# Tuning a nanobody against a DUF192 domain-containing protein

The surface this nanobody covers is mostly loop, with a short stretch of helix, and it mixes hydrophobic side chains with polar and charged ones. It belongs to a DUF192 domain-containing protein from Pseudomonadota. All structures and outcomes here are model predictions, and none comes from an experiment.

Target sequence: MHFDQINKYQLGFKLTLVTAALGLAACVSNAAGPGQSELATLDVRVGEHHVKAELANTDLSRQIGLMNRKELGKNSGMLFVFNRSETQCMWMKNTLIDLDVAFADPSGRILNIEQMKAGTADIHCSSGNAKLALEMNRNWFSKHGVVAGERLHVPEQAMDTQE

Starting nanobody: DVQLVESGGGLVQPGGSLRLSCAASESIFSGSNMAWYRQGPGEQRELVAVIDPDGDTGYADSVKGRFTISRDNAKNMVYLLMSNLRPEDTAVYYCNRMGSHPWGQGTQVTVSS

Modelled complex:
């Protein structure tokens, strides 16, 4: 009955302790600081350019941002939606890649664009009352000719925070 | 529930020092970047200093070398030691989780020449 099938698996019966050793080595160093999985994305239009932006619209998602991300797609970014239109500030602690940020008012008008160096604790703030911030890879705005005064076009339903 | 209570403000002469305290609820404080902000008369609220859960800090250029932010994770407390105060430091000072939106009442700091 079973002997024909068992012959090829007799050596495979050897305790199967194979998996025990693998779990030890990999987990230790990756206990790096906070991070988050990729958030839901939306299309944001900046001038004639389209960006696939993850939406950070809660206290937690805004605090984590792009921390511990090792890369960001060329036209991918993160859109921060704040609860109130006021001066907003960011820093790059635990952020592994260089980013530029465009701060924008409730209408989507860009107030200022800041260059932010990976891993630094320098504080970068909006020049006026910002409702939005769009983070992109370093030089994305300058490469696409995006300057202060231009407009982020954000779907209306994304303008509410989930607080 | 009361989420944030700032204290320690007052009237101080230029060149003086003052230590602000912030008591925060666990739900705001634990695991969060905590920050001090200030708002002068007719001005927008500006971030002054930030401290992450591990104690690493960042400062606005206007206060670097004069202000020190610190935290006590066991007590859910954040502090701001202000030294060499100037009239331009006159403001209501607020503590908060960076990016959070219930604000406390703040504590007034007045630097009088």
């Amino acid at each position: 009955m079973h002997f024909d099938q068992i012959n090829k698996y007799q050596l495979g019966f050897k305790l199967t302790l194979v998996t025990a050793a693998l779990g030890l080595a990999a987990c230790v160093s990756n206990a790096a600081g906070p991070g988050q999985s990729e958030l839901a994305t939306l299309d944001v239009r900046v001038g004639e350019h389209h960006v696939k932006a993850e939406l950070a619209n809660t206290d937690l998602s805004r605090q984590i941002g792009l921390m511990n991300r090792k890369e960001l797609g060329k036209n991918s970014g993160m859109l921060f939606v704040f609860n109130r239109s006021e001066t907003q500030c960011m820093w790059m602690k635990n952020t592994l890649i260089d980013l530029d940020v465009a701060f924008a008012d409730p209408s989507g008008r860009i107030l200022n664009i800041e260059q932010m160096k990976a891993g630094t604790a320098d504080i970068h703030c909006s020049s006026g009352n910002a409702k939005l911030a769009l983070e992109m890879n370093r030089n994305w705005f300058s490469k696409h000719g995006v300057v202060a005064g231009e407009r982020l076009h954000v779907p209306e339903q994304a303008m509410d925070t989930q607080e | 529930d009361v989420q944030l209570v700032e204290s320690g403000g007052g009237l101080v002469q230029p060149g003086g020092s003052l230590r602000l305290s912030c008591a925060a609820s666990e739900s705001i404080f634990s695991g969060s970047n905590m920050a001090w902000y200030r708002q002068g008369p007719g001005e927008q609220r500006e971030l002054v200093a930030v401290i992450d859960p591990d104690g690493d800090t960042g400062y606005a250029d206007s206060v670097k070398g004069r202000f020190t932010i610190s935290r006590d994770n066991a007590k859910n407390m954040v502090y701001l030691l202000m030294s060499n105060l100037r009239p331009e430091d006159t403001a209501v000072y607020y503590c908060n989780r960076m990016g959070s939106h219930p604000w406390g009442q703040g504590t007034q700091v007045t630097v009088s020449s």

Residues are numbered sequentially along each chain, not by an antibody scheme. Each design makes one mutation in the parent sequence, the best binder so far, and is compared with it.

## 1. Ser32 to Asp

Changing Ser32 to Asp in CDR1, the first binding loop, lowers predicted affinity. The serine only grazes target Gln63, and the variant cannot be placed reliably. A carboxylate may be costly to bring into the interface without a positive partner. The parent sequence stands.

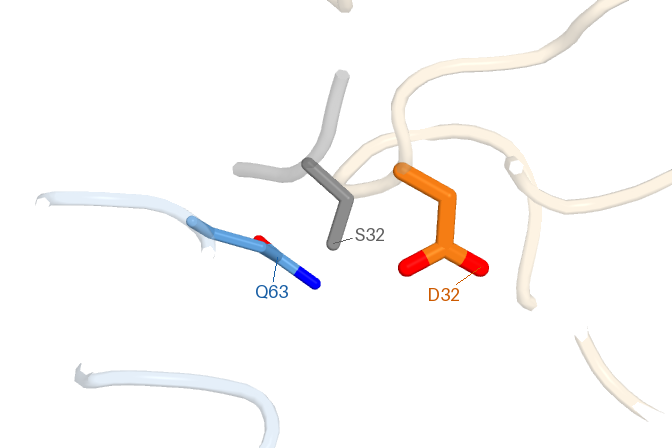
Ser32 to Asp beside target Gln63, with the old side chain gray, the new one orange and the target blue. The close-ups each come from a single predicted structure, whose polar contacts are dashed; the text counts only contacts that most of the models share.

## 2. Met98 to Leu

In CDR3, Met98 to Leu is predicted to diminish binding and is dropped. Methionine rests against target Cys89 and Met90, whereas the leucine variant has no dependable placement. Both residues are hydrophobic, so leucine's shorter, branched shape may be the difficulty.

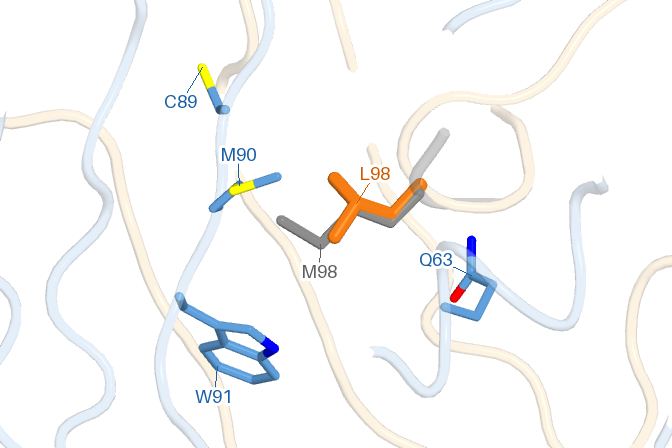
Met98 to Leu, with target Gln63, Cys89, Met90 and Trp91.

## 3. Met98 to Asn

Predicted affinity is far lower for Met98 to Asn, so methionine stays. The variant's binding geometry is uncertain, but a short polar amide is probably a poor substitute against the sulfur-containing side chains of target Cys89 and Met90.

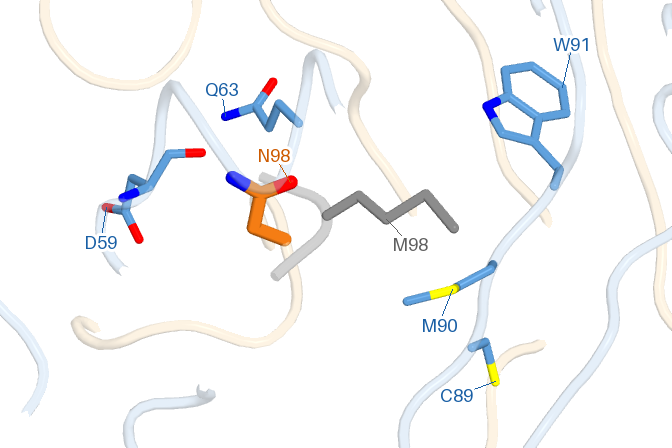
Met98 to Asn, laid onto the parent's pose, near target Cys89, Met90 and Trp91.

## 4. Asp52 to Trp

The CDR2 mutation Asp52 to Trp gives lower predicted affinity and is set aside. Aspartate lies against target Trp91. Although two tryptophans can stack, no convincing complex emerges, perhaps because the bulky ring does not fit.

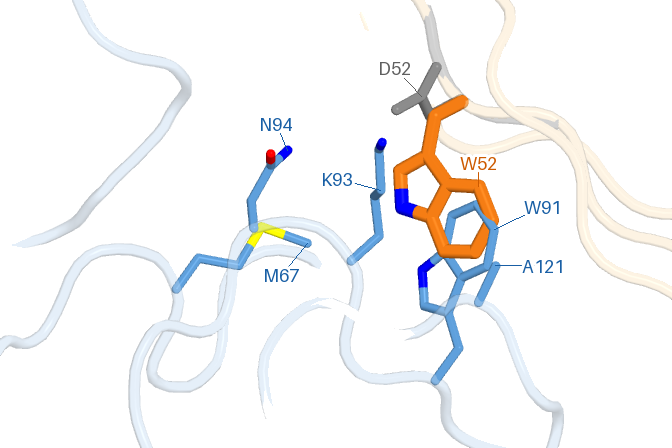
Asp52 to Trp, laid onto the parent's pose, near target Met67, Trp91 and Lys93.

## 5. Asp56 to Tyr

With Asp56 to Tyr, also in CDR2, predicted affinity is essentially unchanged. Aspartate both touches target Lys93 and forms a salt bridge with it; tyrosine keeps only the packing. The charge pair may contribute little, or the ring may compensate for its loss. The parent sequence keeps aspartate.

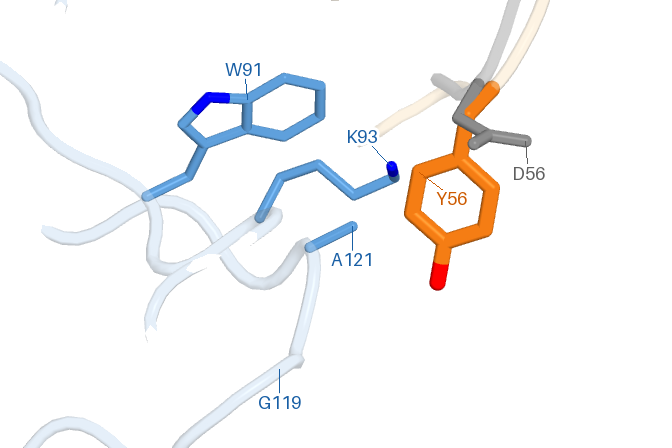
Asp56 to Tyr, with target Trp91, Lys93, Gly119 and Ala121.

## 6. His101 to Leu

His101 to Leu, in CDR3, is predicted to diminish binding. Histidine sits against target Asn83 and Arg84, polar neighbors that plausibly suit it better than a hydrocarbon side chain. The variant's own contacts cannot be assigned with confidence, and histidine remains.

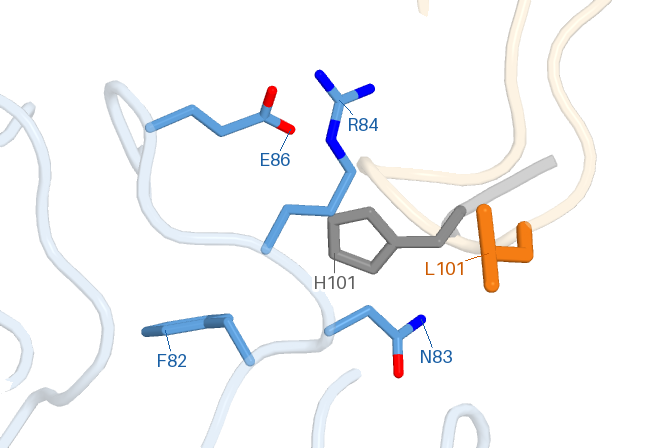
His101 to Leu, with target Phe82, Asn83, Arg84 and Glu86.

## 7. Gly58 to Arg

Predicted affinity falls on changing Gly58 to Arg in CDR2, and the mutation is discarded. Glycine lightly brushes target Trp91, Ala121 and Ile123. The variant finds no reliable orientation, suggesting that this largely nonpolar spot cannot easily take a long, charged side chain.

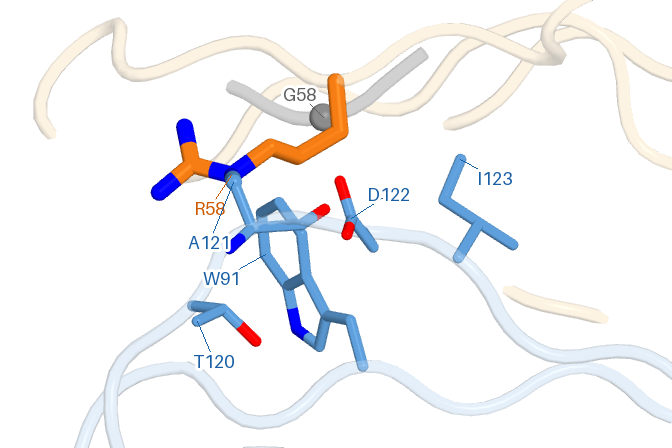
Gly58 to Arg, with target Trp91, Ala121, Asp122 and Ile123.

## 8. Asn33 to Phe

In CDR1, Asn33 to Phe lowers predicted affinity and is not kept. Asn33 makes a backbone hydrogen bond to target Gln63. Such a bond could in principle survive a side-chain swap, and with the variant's placement uncertain, the contacts do not explain the loss.

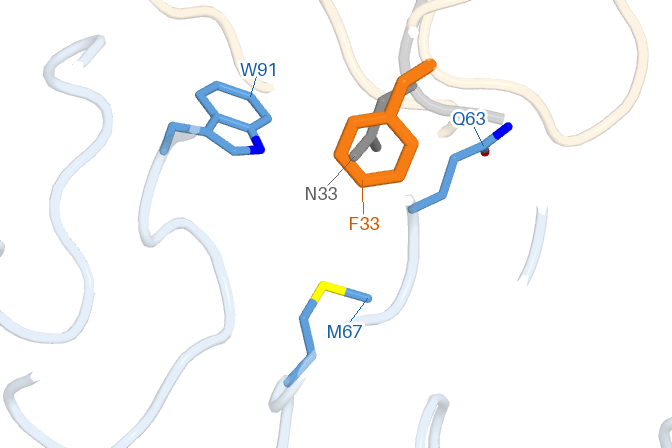
Asn33 to Phe, with target Gln63, Met67 and Trp91.

## 9. Met98 to Trp

Met98 to Trp, in CDR3, is predicted to boost binding greatly. Tryptophan keeps methionine's contacts with target Cys89 and Met90 and also reaches target Trp91. The nanobody shifts, and its Arg97 no longer lies against target Gln63. The broad indole ring probably covers this hydrophobic patch more fully than methionine, leucine or asparagine can. This design becomes the parent sequence.

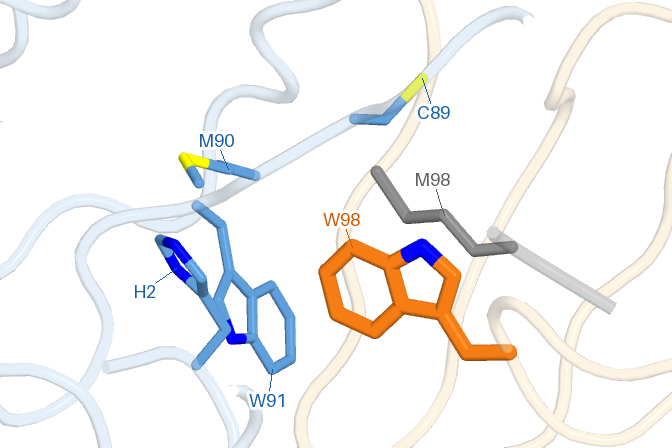
Met98 to Trp, with target His2, Cys89, Met90 and Trp91.

## 10. His101 to Tyr

For His101 to Tyr, predicted affinity is lower. In the new parent, histidine leans on target Arg84 and hydrogen-bonds to both it and target Glu86. Tyrosine, in a shifted pose, preserves the packing and the Glu86 bond but loses the bond to Arg84, which may account for the decline. Histidine is retained.

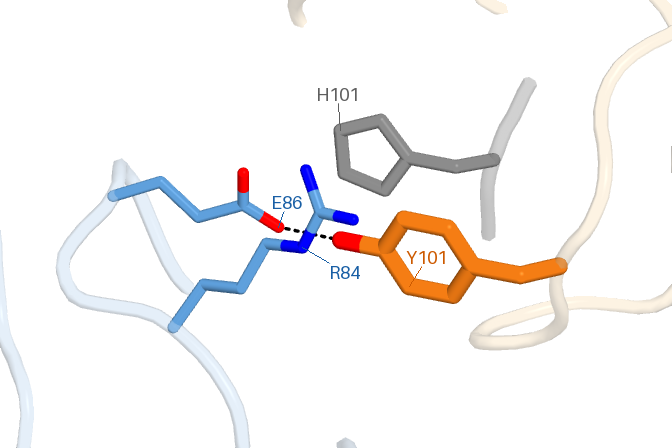
His101 to Tyr, with target Arg84 and Glu86.

## 11. His101 to Lys

Changing His101 to Lys is predicted to diminish binding, so the parent stands. Lysine gives up the contacts with target Arg84 and Glu86 and only skims target Asp59. The binder moves, bringing its Arg45 close to target Arg84 and drawing its Trp98 off target Cys89. Lost hydrogen bonds, like-charge repulsion and reduced packing could all contribute.

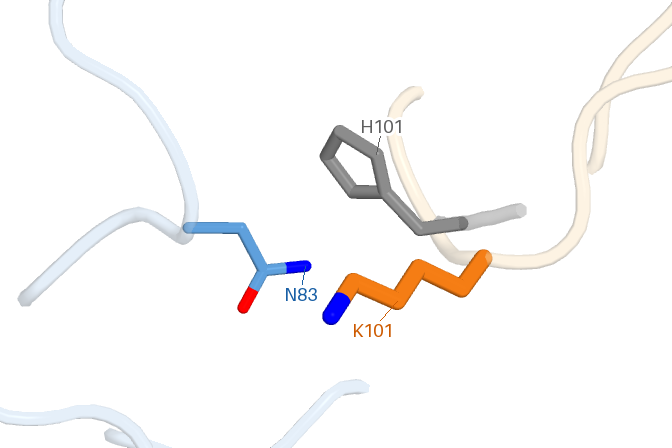
His101 to Lys near target Asn83, with the old binder laid onto the new pose.

## 12. Ser32 to Tyr

Predicted affinity is higher with Ser32 to Tyr in CDR1. Serine has no consistent partner in the parent, while tyrosine settles against Asp59 and Leu60 on the target helix. The pose adjusts: binder Gly31 and Asn33 gain backbone hydrogen bonds to target Gln63, and Asn33 also nestles against it. The ring seems to offer reach and packing surface that serine and aspartate lack. Tyr32 joins Trp98 in the parent sequence.

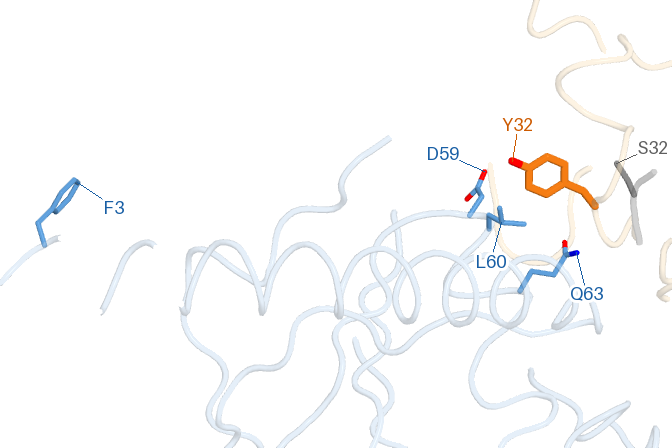
Ser32 to Tyr, with target Phe3, Asp59, Leu60 and Gln63.

## 13. Arg97 to Lys

The CDR3 mutation Arg97 to Lys is predicted to boost binding and is carried forward. Both residues form a salt bridge with target Asp59, but lysine also fits closely against it. Its compact amino group may be easier to accommodate than arginine's wide guanidinium, while supplying the same charge.

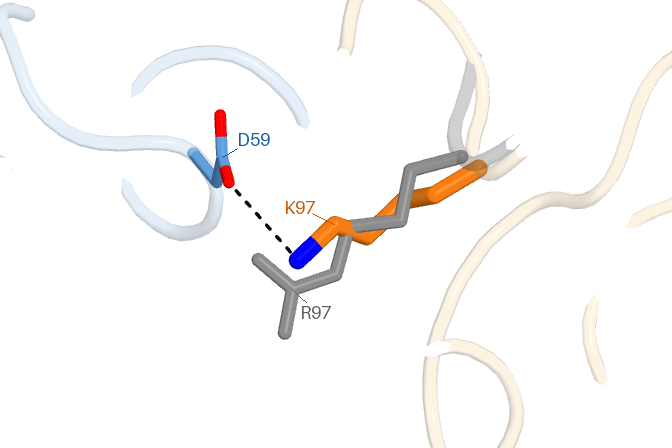
Arg97 to Lys, with target Asp59.

## 14. Gly99 to Phe

Gly99 to Phe, in CDR3, lowers predicted affinity. Glycine makes only glancing contact with target Asn83, whereas phenylalanine presses against target Arg62, Gln63 and Phe82. Binder Tyr32 and Trp98 gain contacts with target Gln63, and binder Ser100 hydrogen-bonds to target Asp59.

In exchange, the binder loses hydrogen bonds from Gly31 to target Gln63 and from His101 to target Glu86, along with the salt bridge from Lys64 to target Asp122. These losses apparently outweigh the gains, and glycine stays.

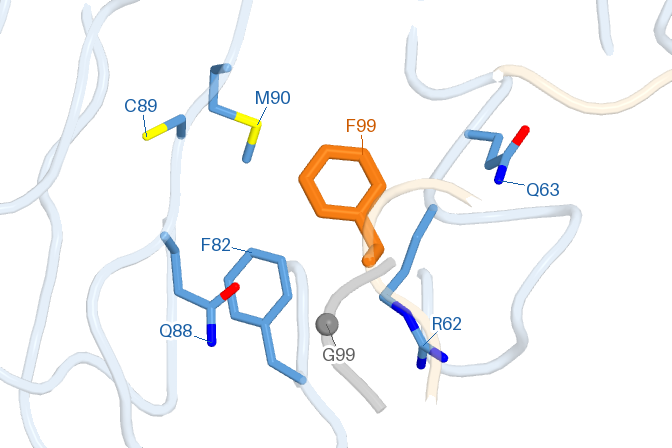
Gly99 to Phe, with target Arg62, Gln63 and Phe82 among the residues drawn.

## 15. Asn33 to Ser

Asn33 to Ser is predicted to diminish binding sharply and is dropped. Serine keeps the backbone hydrogen bond to target Gln63 but not the packing against it. The nanobody repositions, losing the bonds from its Gly31 to target Gln63 and its His101 to target Glu86. The asparagine side chain may therefore help set the orientation of the whole binder.

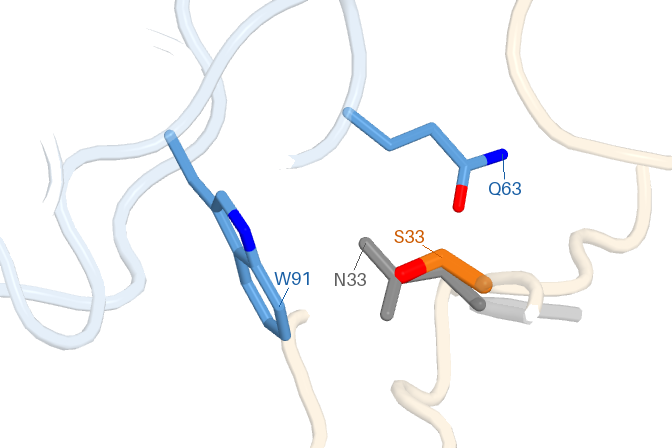
Asn33 to Ser, with target Gln63 and Trp91.

## 16. Trp98 to Tyr

With Trp98 to Tyr, predicted affinity is far lower. Tryptophan spans target Cys89, Met90 and Trp91, while the tyrosine variant yields no trustworthy arrangement. Aromatic character alone appears insufficient, and the larger indole is retained.

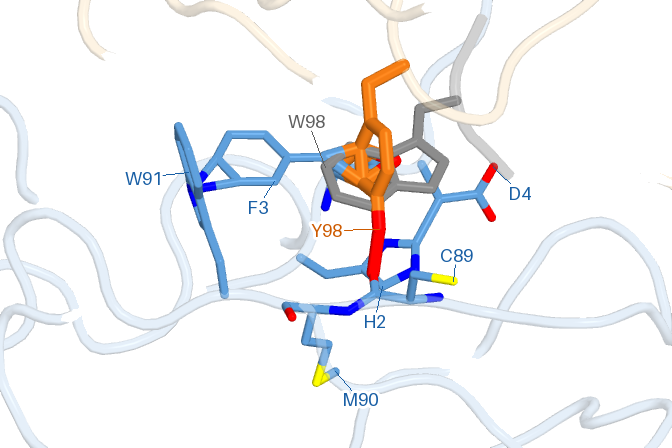
Trp98 to Tyr, with target residues including Cys89, Met90 and Trp91.

## 17. Asn33 to Tyr

Changing Asn33 to Tyr gives lower predicted affinity, so asparagine remains. Tyrosine preserves both the backbone bond and the packing with target Gln63 and adds contact with target Trp91. Binder Ser100 also gains a hydrogen bond to target Asp59. These contacts do not explain the decline, though it echoes the result for phenylalanine here.

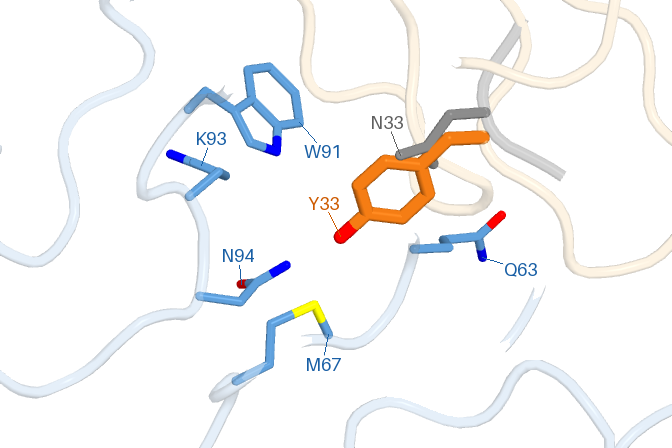
Asn33 to Tyr, with target residues including Gln63, Met67 and Trp91.

## What the target wants from a binder

The best design combines Ser32 to Tyr, Arg97 to Lys and Met98 to Trp. Its predicted affinity is far higher than that of the starting nanobody, and its interface is modelled with moderate confidence.

Final nanobody: DVQLVESGGGLVQPGGSLRLSCAASESIFSGYNMAWYRQGPGEQRELVAVIDPDGDTGYADSVKGRFTISRDNAKNMVYLLMSNLRPEDTAVYYCNKWGSHPWGQGTQVTVSS

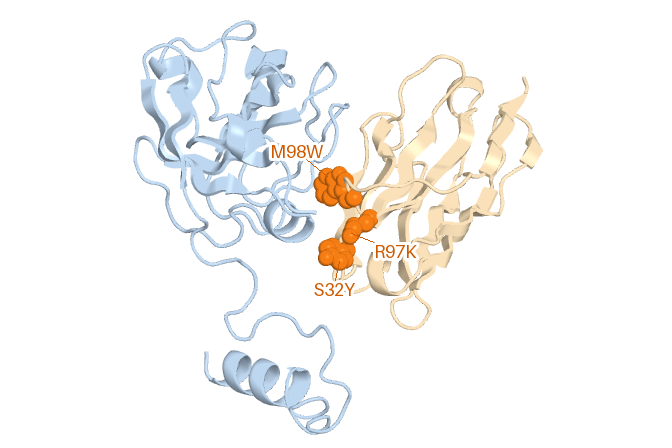
The final complex, with the target pale blue, the binder pale orange and the side chains that differ from the start as orange spheres.

Above all, the predictions favor tryptophan at binder position 98, spread across target Cys89, Met90 and Trp91. Along the target helix, they favor Tyr32 and a positively charged Lys97 against target Asp59, and Asn33 against target Gln63. At binder position 101 they prefer histidine, a compact polar ring that meets target Arg84 and hydrogen-bonds to target Glu86.

Around these, binder Leu47, Val50 and Asp52 cover the patch formed by target Cys89, Trp91 and Ile123. Binder Gln44, Asp56 and Lys64 pair with target Thr87, Lys93 and Asp122, respectively. Of these supporting positions only 52 and 56 are varied, and only 56 tolerates its replacement.

The predictions disfavor smaller side chains at binder position 98, serine or the aromatics tried at 33, aspartate at 32, and leucine, tyrosine or lysine at 101. They also disfavor the bulky replacements at 52, 58 and 99. Extra contacts alone do not ensure higher predicted affinity, particularly when they displace existing hydrogen bonds and salt bridges.